# Designing a small binder for phosphoribosylformylglycinamidine cyclo-ligase

How does a binder grip a surface that offers mostly short side chains and backbone, with charged groups around the rim? That is the chemical problem at this site on phosphoribosylformylglycinamidine cyclo-ligase, a purine biosynthesis enzyme, here from the Terrabacteria group. All structures and effects described below come from computation, and none from experiment.

Target sequence: MPAEAYAQAGVRLDVARDIRRRIADAVRSTYGPEVIAGIGAFAGLYRAEALRGMEEPVLVASTDGVGTKLKVAARLNRWETVGYDLVHHCVNDILVHGARPLFFLDYIAAARLDPEVIVRVVESVAAACREVGCALLGGETAELPGVYAPGELDLVGTIVGVVERPRIRDGSRIRPGDRLLALPSSGLHTNGYSLARRVLADQNWERPLPELGTSIGEALLAPHRCYLEPIRRLEAAGIDLKGLCHITGGGVYENLPRVLPPGTAAVLRRGTWPEPPIFGLIQRLGGISDEEMFHVFNMGLGMLLVVPPCDVELAQAVLPGEIWLVGEIVEGDQAVRVEG

Starting minibinder, 93 residues: DFDEEVMRRAGLTKEQLKEMKRFFKDIPDKVFEAMFKRLKRKLEESKDGGNPEVKKKLMKEFFENMIKYLETFNPNDRKEIKRFLKKLGIEIN

This is the structural model for those sequences.
Amino acid sequence: MPAEAYAQAGVRLDVARDIRRRIADAVRSTYGPEVIAGIGAFAGLYRAEALRGMEEPVLVASTDGVGTKLKVAARLNRWETVGYDLVHHCVNDILVHGARPLFFLDYIAAARLDPEVIVRVVESVAAACREVGCALLGGETAELPGVYAPGELDLVGTIVGVVERPRIRDGSRIRPGDRLLALPSSGLHTNGYSLARRVLADQNWERPLPELGTSIGEALLAPHRCYLEPIRRLEAAGIDLKGLCHITGGGVYENLPRVLPPGTAAVLRRGTWPEPPIFGLIQRLGGISDEEMFHVFNMGLGMLLVVPPCDVELAQAVLPGEIWLVGEIVEGDQAVRVEG
Amino acid sequence: DFDEEVMRRAGLTKEQLKEMKRFFKDIPDKVFEAMFKRLKRKLEESKDGGNPEVKKKLMKEFFENMIKYLETFNPNDRKEIKRFLKKLGIEIN
């Protein structure tokens, strides 16, 4: 018994060392000159040199997890995009306030670490960090039997970014008459998967469906979109982005009021933006009302932008075929109405 | 010509318009037209003759936005454009 326990521990130590080696390479691929110490140290050390030229820098941080979308990845044994889901979600949340990314920390936990899965997940996180220009500064990989059920994996991340205090986006300049533009979602992003998985549990996830133009599995795995680049292009053109709303859990009804100042309300006009067909499939198979669908899912509205009316035409010229006029700000009590 | 009238209010000569178009030729036509239309609207909303500083601010904003947008394609043109704008009395960063 003791010899078997030691042998098992030794094998797992070798596996853990291999994971750390392979993860370290992926993580280091994200480093810029600001990283003094990264993975392997007690903490990540990041030079604040870039802040020296700023008048009033504000650090902006957000933490989120991929959630039950990880069960879709596990069912399909497809892990190459979950890091994009995590990083893009977190980036979008600080982008709402006008921040640019600096660095990222991840946390991966499971009952038992499968080295091939962990490496694919970390490579995905690292690739997404490189894409958005932030360092994967550090993180944790934890084996927690008895905390997680066998076969379960949890993936969480924390992003830190920076914005000048006068450029913080908080929606305070939003007024009646402003317009709502939408950048479309790619699908569910990272919310609503508990309902979607229940409704779709008994379907064939690999067979293409004409309604979807792809399989259910591919539609459910579509990466959470990152809005950093289209927002940067709009800002470069001088669009006045008075407010941004990242449509996550709770849909438009829970998220858009958080951006609206007192005295304003929002009207969204259904039919003016593309709705990914996966939502229609889920709704039909689940017998779900339109109202519940908009409470659970983004319904194709990935990021909402509030702009003055005079900026709408320019925004559409800057992002042709990529941005949609979907509604307007009216007088009201911070309520959201979807018409159509 | 409607565009010529707005440029006349902005204080640009025919030669300055030609040089401006040369510097900004890589901006897609629809983007340029929309930026110009926005400038025209802002100039129309300002009070005539009452505040030359508002007109100067709007022209500065217009050129800053065009340069910033152009830099998404070609970051090497900023110095030459700054020299051109300085001759027009427009200082940008």

On the target, A236, A237, L314, A317 and V318 form a nonpolar helical patch beside loop residue G238. Nearby lie R232, R233, C310, D311 and E313. The binder meets this surface with helices 3 and 4. Each mutant is made from the best design so far, the incumbent, and compared with it. Substitutions always refer to the binder.

## 1. M35F

Problem: Binder M35, in helix 3, packs against target A237 and L314. What happens with an aromatic ring here?

Solution: By the model, the mutant is about as likely to bind as the start, which remains the incumbent. F35 touches the same residues, suggesting that one nonpolar side chain can stand in for the other.

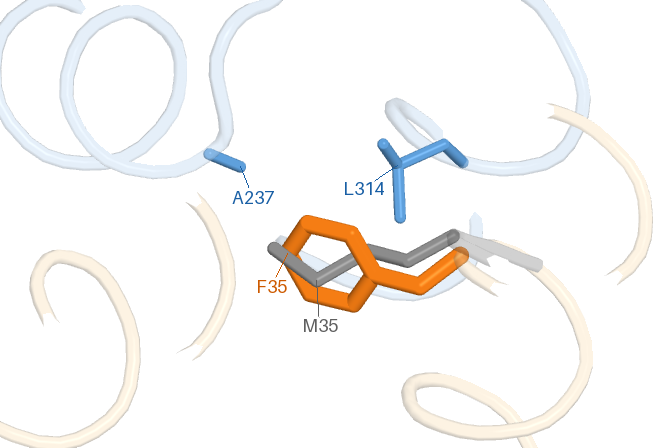
M35F beside target A237 and L314, with the old side chain gray, the new one orange and target residues blue. In every panel, a dashed line is a polar contact in that particular model; the text goes by what most predictions agree on, which may be fewer bonds.

## 2. K68S

Problem: Binder K68, in helix 4, rests on target A236. How does a short serine compare?

Solution: The mutant is more likely to bind, by the model, and becomes the incumbent. S68 still packs on A236 and now hydrogen-bonds to its backbone. Binder Y69 gains a backbone-to-backbone hydrogen bond with A236, and binder T72 meets target R232. A small polar residue probably lets helix 4 settle close to the target's main chain.

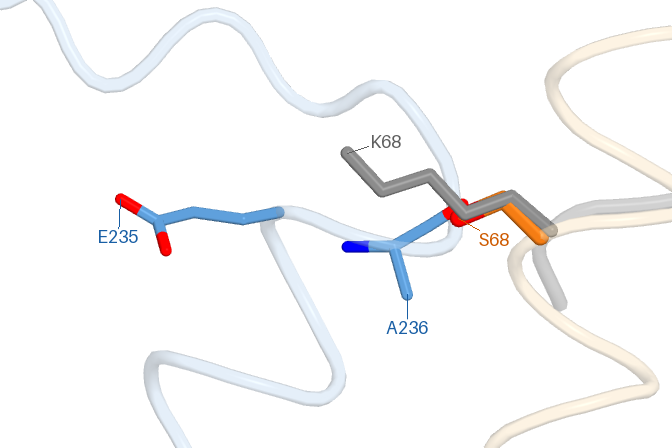
K68S with target E235 and A236.

## 3. M35F/S68Y

Problem: Binder M35 touches target A237 and L314, while binder S68 packs on target A236 and bonds to its backbone. What do rings at both positions do?

Solution: The model makes binding far less likely and finds no reliable placement for the mutant. M35F alone was neutral in the starting design, so suspicion falls on tyrosine crowding the space at 68, though S68Y is not tested alone.

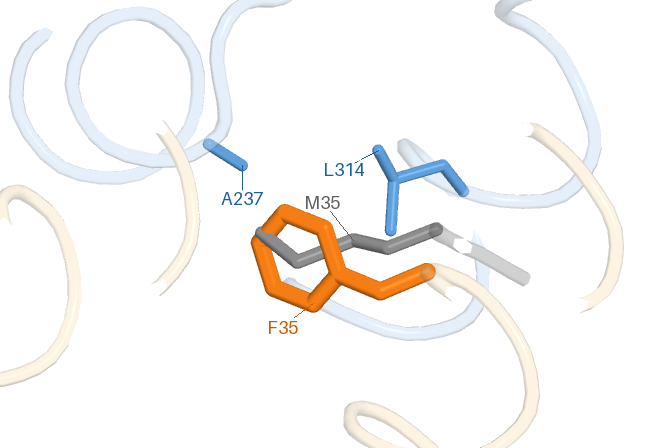
The M35F substitution with target A237 and L314.

## 4. T72S

Problem: Binder T72, in helix 4, lies against target R232. Does its methyl group matter?

Solution: The computed likelihood of binding hardly moves, and T72 stays. S72 only grazes target A236, while binder Y69 picks up packing on that alanine. The R232 contact appears dispensable.

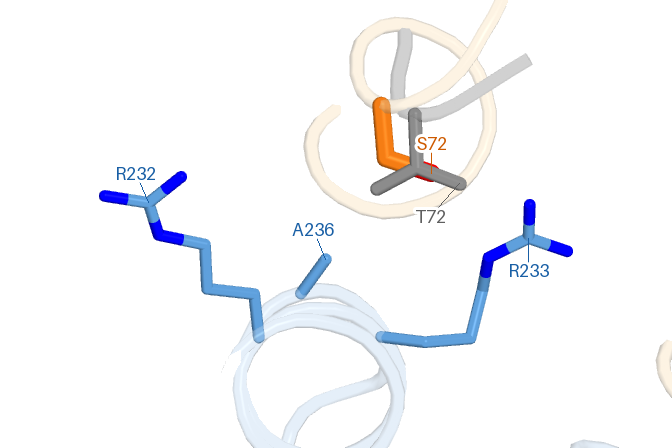
T72S with target R232, R233 and A236.

## 5. T72M

Problem: What if binder T72, with its contact to target R232, gives way to a long, flexible methionine?

Solution: The mutant is no more or less likely to bind, by the model, so the incumbent stands. M72 reaches target R232, R233 and A236, but touching more of the rim brings no predicted gain.

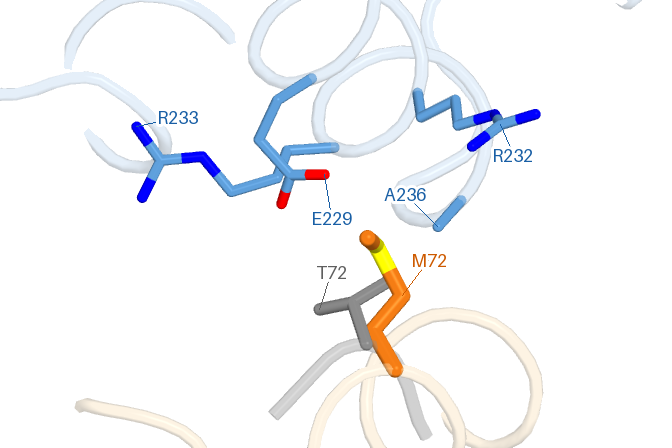
T72M with target E229, R232, R233 and A236.

## 6. S68L

Problem: Binder S68 both packs on target A236 and hydrogen-bonds to its backbone. How does leucine fare there?

Solution: Binding becomes far less likely, by the model, and S68 is kept. L68 touches A236 but cannot make the side-chain hydrogen bond. Helix 4 contacts rearrange: binder N65 loses target A237, binder T72 leaves target R232 and joins Y69 on A236, and binder F73 meets target R233. The lost bond and added bulk probably change how the helix sits.

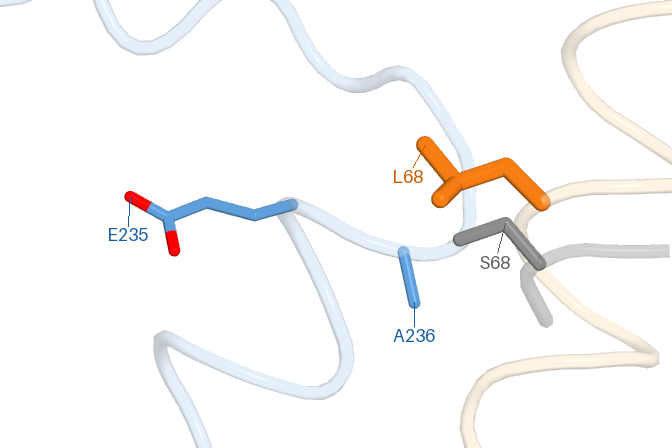
S68L with target E235 and A236.

## 7. T72V

Problem: Valine has nearly the shape of threonine, with a methyl in place of the hydroxyl. Can it replace binder T72 against target R232?

Solution: By the model, this mutant is less likely to bind, and it is set aside. V72 packs on target A236 instead. Methionine also lacks a hydroxyl and is tolerated, so polarity alone is not the explanation. The contacts leave the cause unclear.

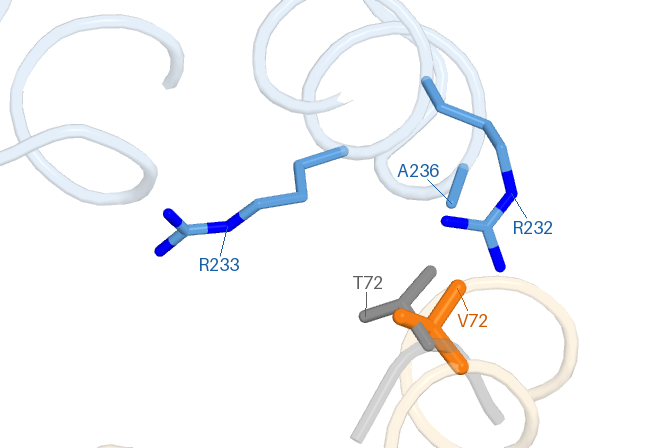
T72V with target R232, R233 and A236.

## 8. V31D/A34V

Problem: In helix 3, binder V31 packs on target A317 and V318, and binder A34 on target E313 and L314. What follows from a charge at 31 and a branched residue at 34?

Solution: The pair is far less likely to bind, by the model, and yields no dependable bound structure. Burying aspartate against nonpolar residues is probably costly, and valine may crowd a space that fits alanine. Either or both could be responsible.

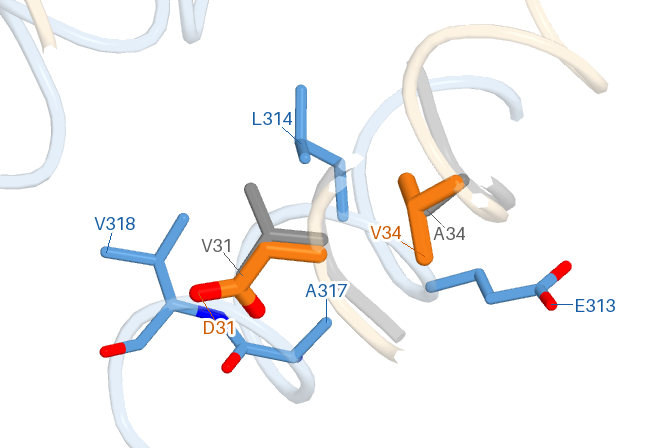
V31D/A34V, overlaid on the incumbent's pose, with target E313, L314, A317 and V318.

## 9. N65L

Problem: Binder N65, in helix 4, sits against target A237 and G238. What does a nonpolar residue of similar size do?

Solution: The model rates the mutant far less likely to bind, so N65 remains. L65 merely brushes target A236, A237 and G238. Binder S68 loses its hold on A236, and the backbone bond from binder Y69 disappears, while binder T72 and F73 meet target A236 and R233 respectively. Asparagine seems to support the close fit of its neighbours.

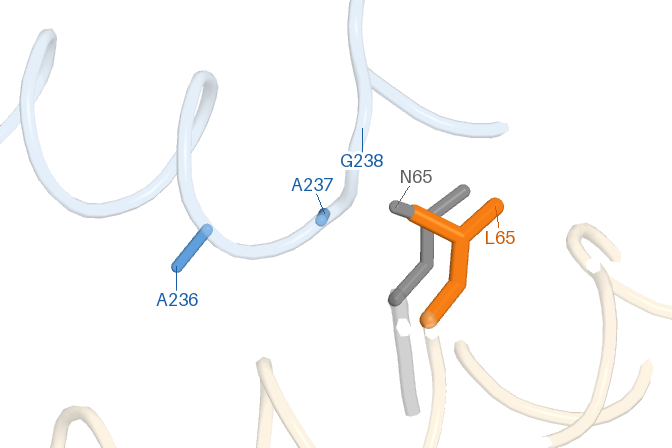
N65L with target A236, A237 and G238.

## 10. Y69F/T72V

Problem: Binder Y69 packs on target A237 and V318 and bonds backbone to backbone with A236, while binder T72 touches target R232. What if both lose their hydroxyls?

Solution: This mutant is less likely to bind, by the model, and the incumbent holds. F69 keeps the tyrosine's contacts and adds packing on A236, which V72 also touches. Binder A34 loses target E313. T72V alone causes a similar decline, so Y69F need not be at fault.

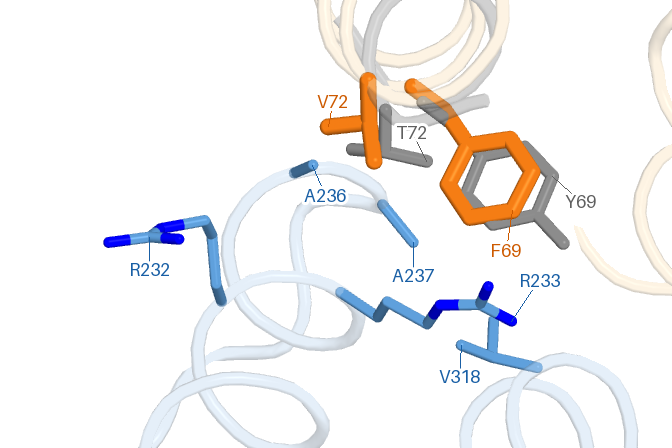
Y69F/T72V with target R232, R233, A236, A237 and V318.

## 11. K30E

Problem: Binder K30, in helix 3, makes only glancing contact with target A317. What does reversing its charge do?

Solution: The modelled chance of binding is essentially unchanged, and K30 stays. E30 skims A317 just as lightly, and neither residue has a charged partner on the target, which probably explains the indifference.

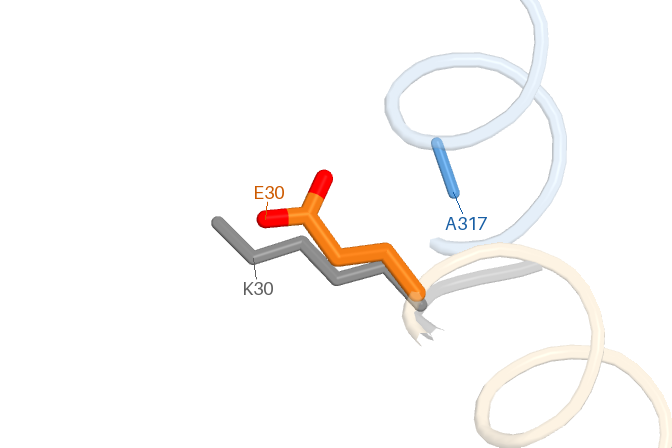
K30E with target A317.

## 12. M35L/R41M

Problem: Binder M35 packs on target A237 and L314. Binder R41, also in helix 3, packs on target C310 and hydrogen-bonds to its backbone. How do leucine and methionine serve in their places?

Solution: By the model, binding is about as likely as before, and neither substitution is kept. L35 retains only L314, and M41 touches C310 without the hydrogen bond. Nonpolar contact seems sufficient at both positions, at least in this combination.

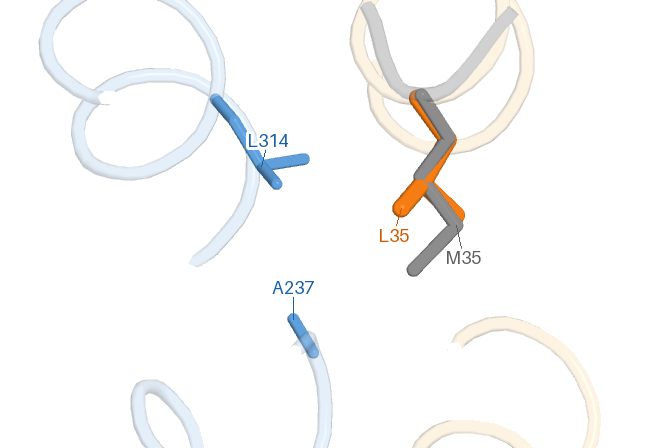
The M35L substitution with target A237 and L314.

## 13. V31N/A34F

Problem: Binder V31 lies on target A317 and V318, and binder A34 on target E313 and L314. What about a neutral amide at 31 and a ring at 34?

Solution: The mutant is far less likely to bind, by the model, which cannot place it with confidence. Like V31D/A34V, it makes 31 polar and 34 larger. Together the results suggest a snug nonpolar fit, without showing which position matters more.

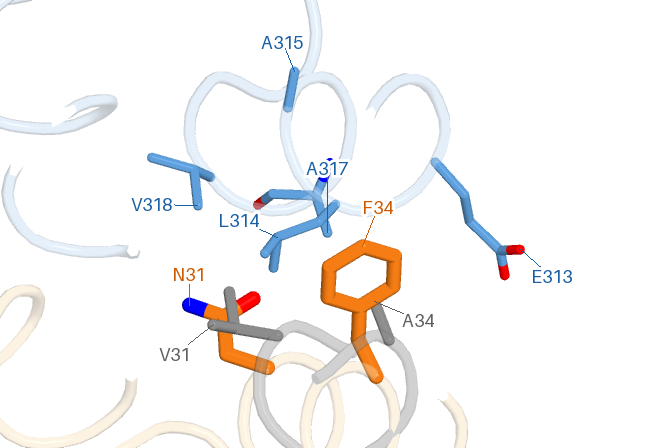
V31N/A34F, overlaid on the incumbent's pose, with target E313, L314, A315, A317 and V318.

## 14. R9V/R38N

Problem: Binder R9, in helix 1, has no lasting target contact. Binder R38, in helix 3, forms a salt bridge with target D311 and a hydrogen bond to the backbone of target G238. What comes of replacing both arginines?

Solution: The model finds this mutant more likely to bind, and it becomes the incumbent. N38 hydrogen-bonds to D311, while V9 makes no steady contact. A shorter side chain may engage the aspartate with less flexibility to give up. Position 38 is the more obvious candidate, but the gain belongs to the pair.

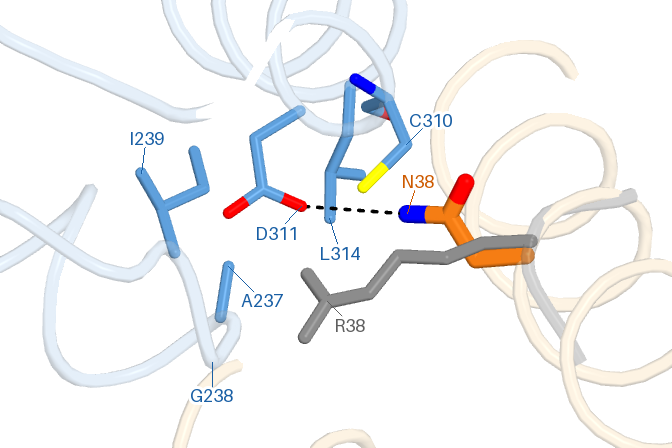
The R38N substitution with target A237, G238, I239, C310, D311 and L314.

## 15. M35H

Problem: Binder M35 still rests on target A237 and L314. How does histidine compare?

Solution: Binding is far less likely, by the model, and M35 is retained. H35 touches the same residues, so the contacts alone do not explain the drop. Since phenylalanine and leucine were tolerated in earlier designs, the likely cost is placing polar ring nitrogens against a nonpolar patch.

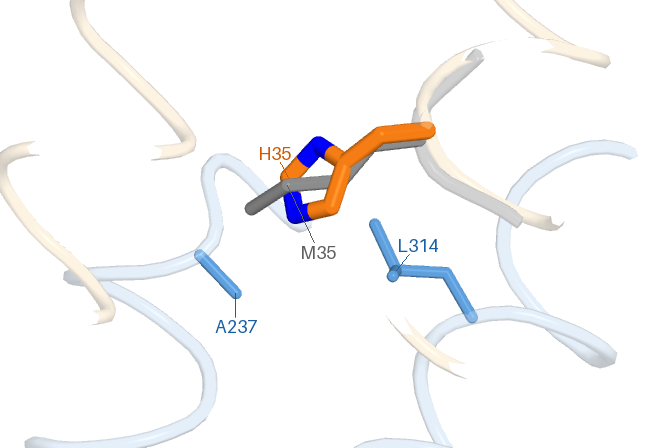
M35H with target A237 and L314.

## 16. R83A

Problem: Binder R83, in helix 5, has no persistent contact with the target. Does trimming it to alanine matter?

Solution: The mutant and the incumbent are about equally likely to bind, by the model, so R83 stays. A83 makes no steady contact either, consistent with a position outside the interface.

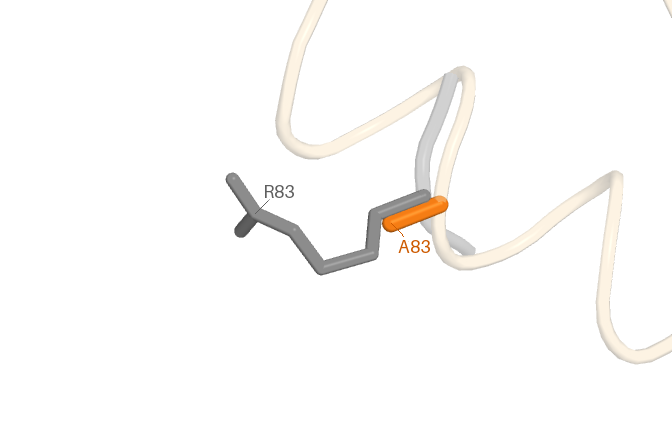
Close-up of R83A, with no target residue near enough to draw.

## 17. S46E

Problem: Binder S46 belongs to helix 3 but does not consistently touch the target. What does a negative charge here do?

Solution: The predicted likelihood of binding stays level, and the incumbent is unchanged. E46 also finds no lasting partner on the target, so its charge probably has little to act on.

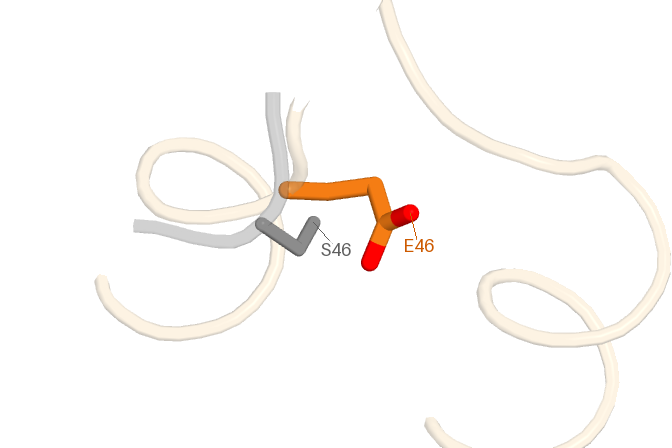
Close-up of S46E, with no target residue near enough to draw.

## What this target wants from a binder

The best design is mutant 14, which carries R9V/R38N/K68S. By the model, it is far more likely to bind than the start, and its interface is predicted with confidence.

Final sequence: DFDEEVMRVAGLTKEQLKEMKRFFKDIPDKVFEAMFKNLKRKLEESKDGGNPEVKKKLMKEFFENMISYLETFNPNDRKEIKRFLKKLGIEIN

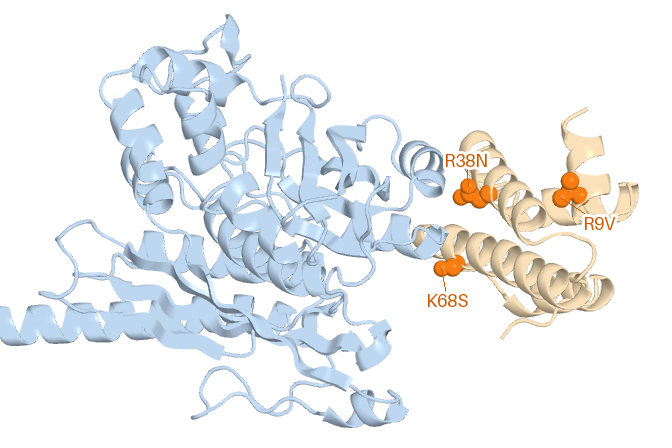
The final complex, with the target pale blue, the binder pale orange and side chains that differ from the start as orange spheres.

On binder helix 3, the predictions favor a close nonpolar fit: V31 on target A317 and V318, a small A34 against E313 and L314, and a hydrophobic residue at 35 on A237 and L314. At the rim, binder K37 forms a salt bridge with target E313, and binder R41 packs on target C310. Binder N38, introduced together with R9V, hydrogen-bonds to target D311.

On helix 4, they favor compact polar residues near the target's backbone, with N65 against A237 and G238 and S68 bonded to A236. Aromatic Y69 covers target R233, A237 and V318 and adds its own backbone bond to A236. Position 72 accepts threonine, serine or methionine, and the substitutions tried at 30, 46 and 83 make little difference.

The predictions argue against leucine at 65, bulk at 68, histidine at 35, valine at 72, and a polar 31 combined with a larger 34.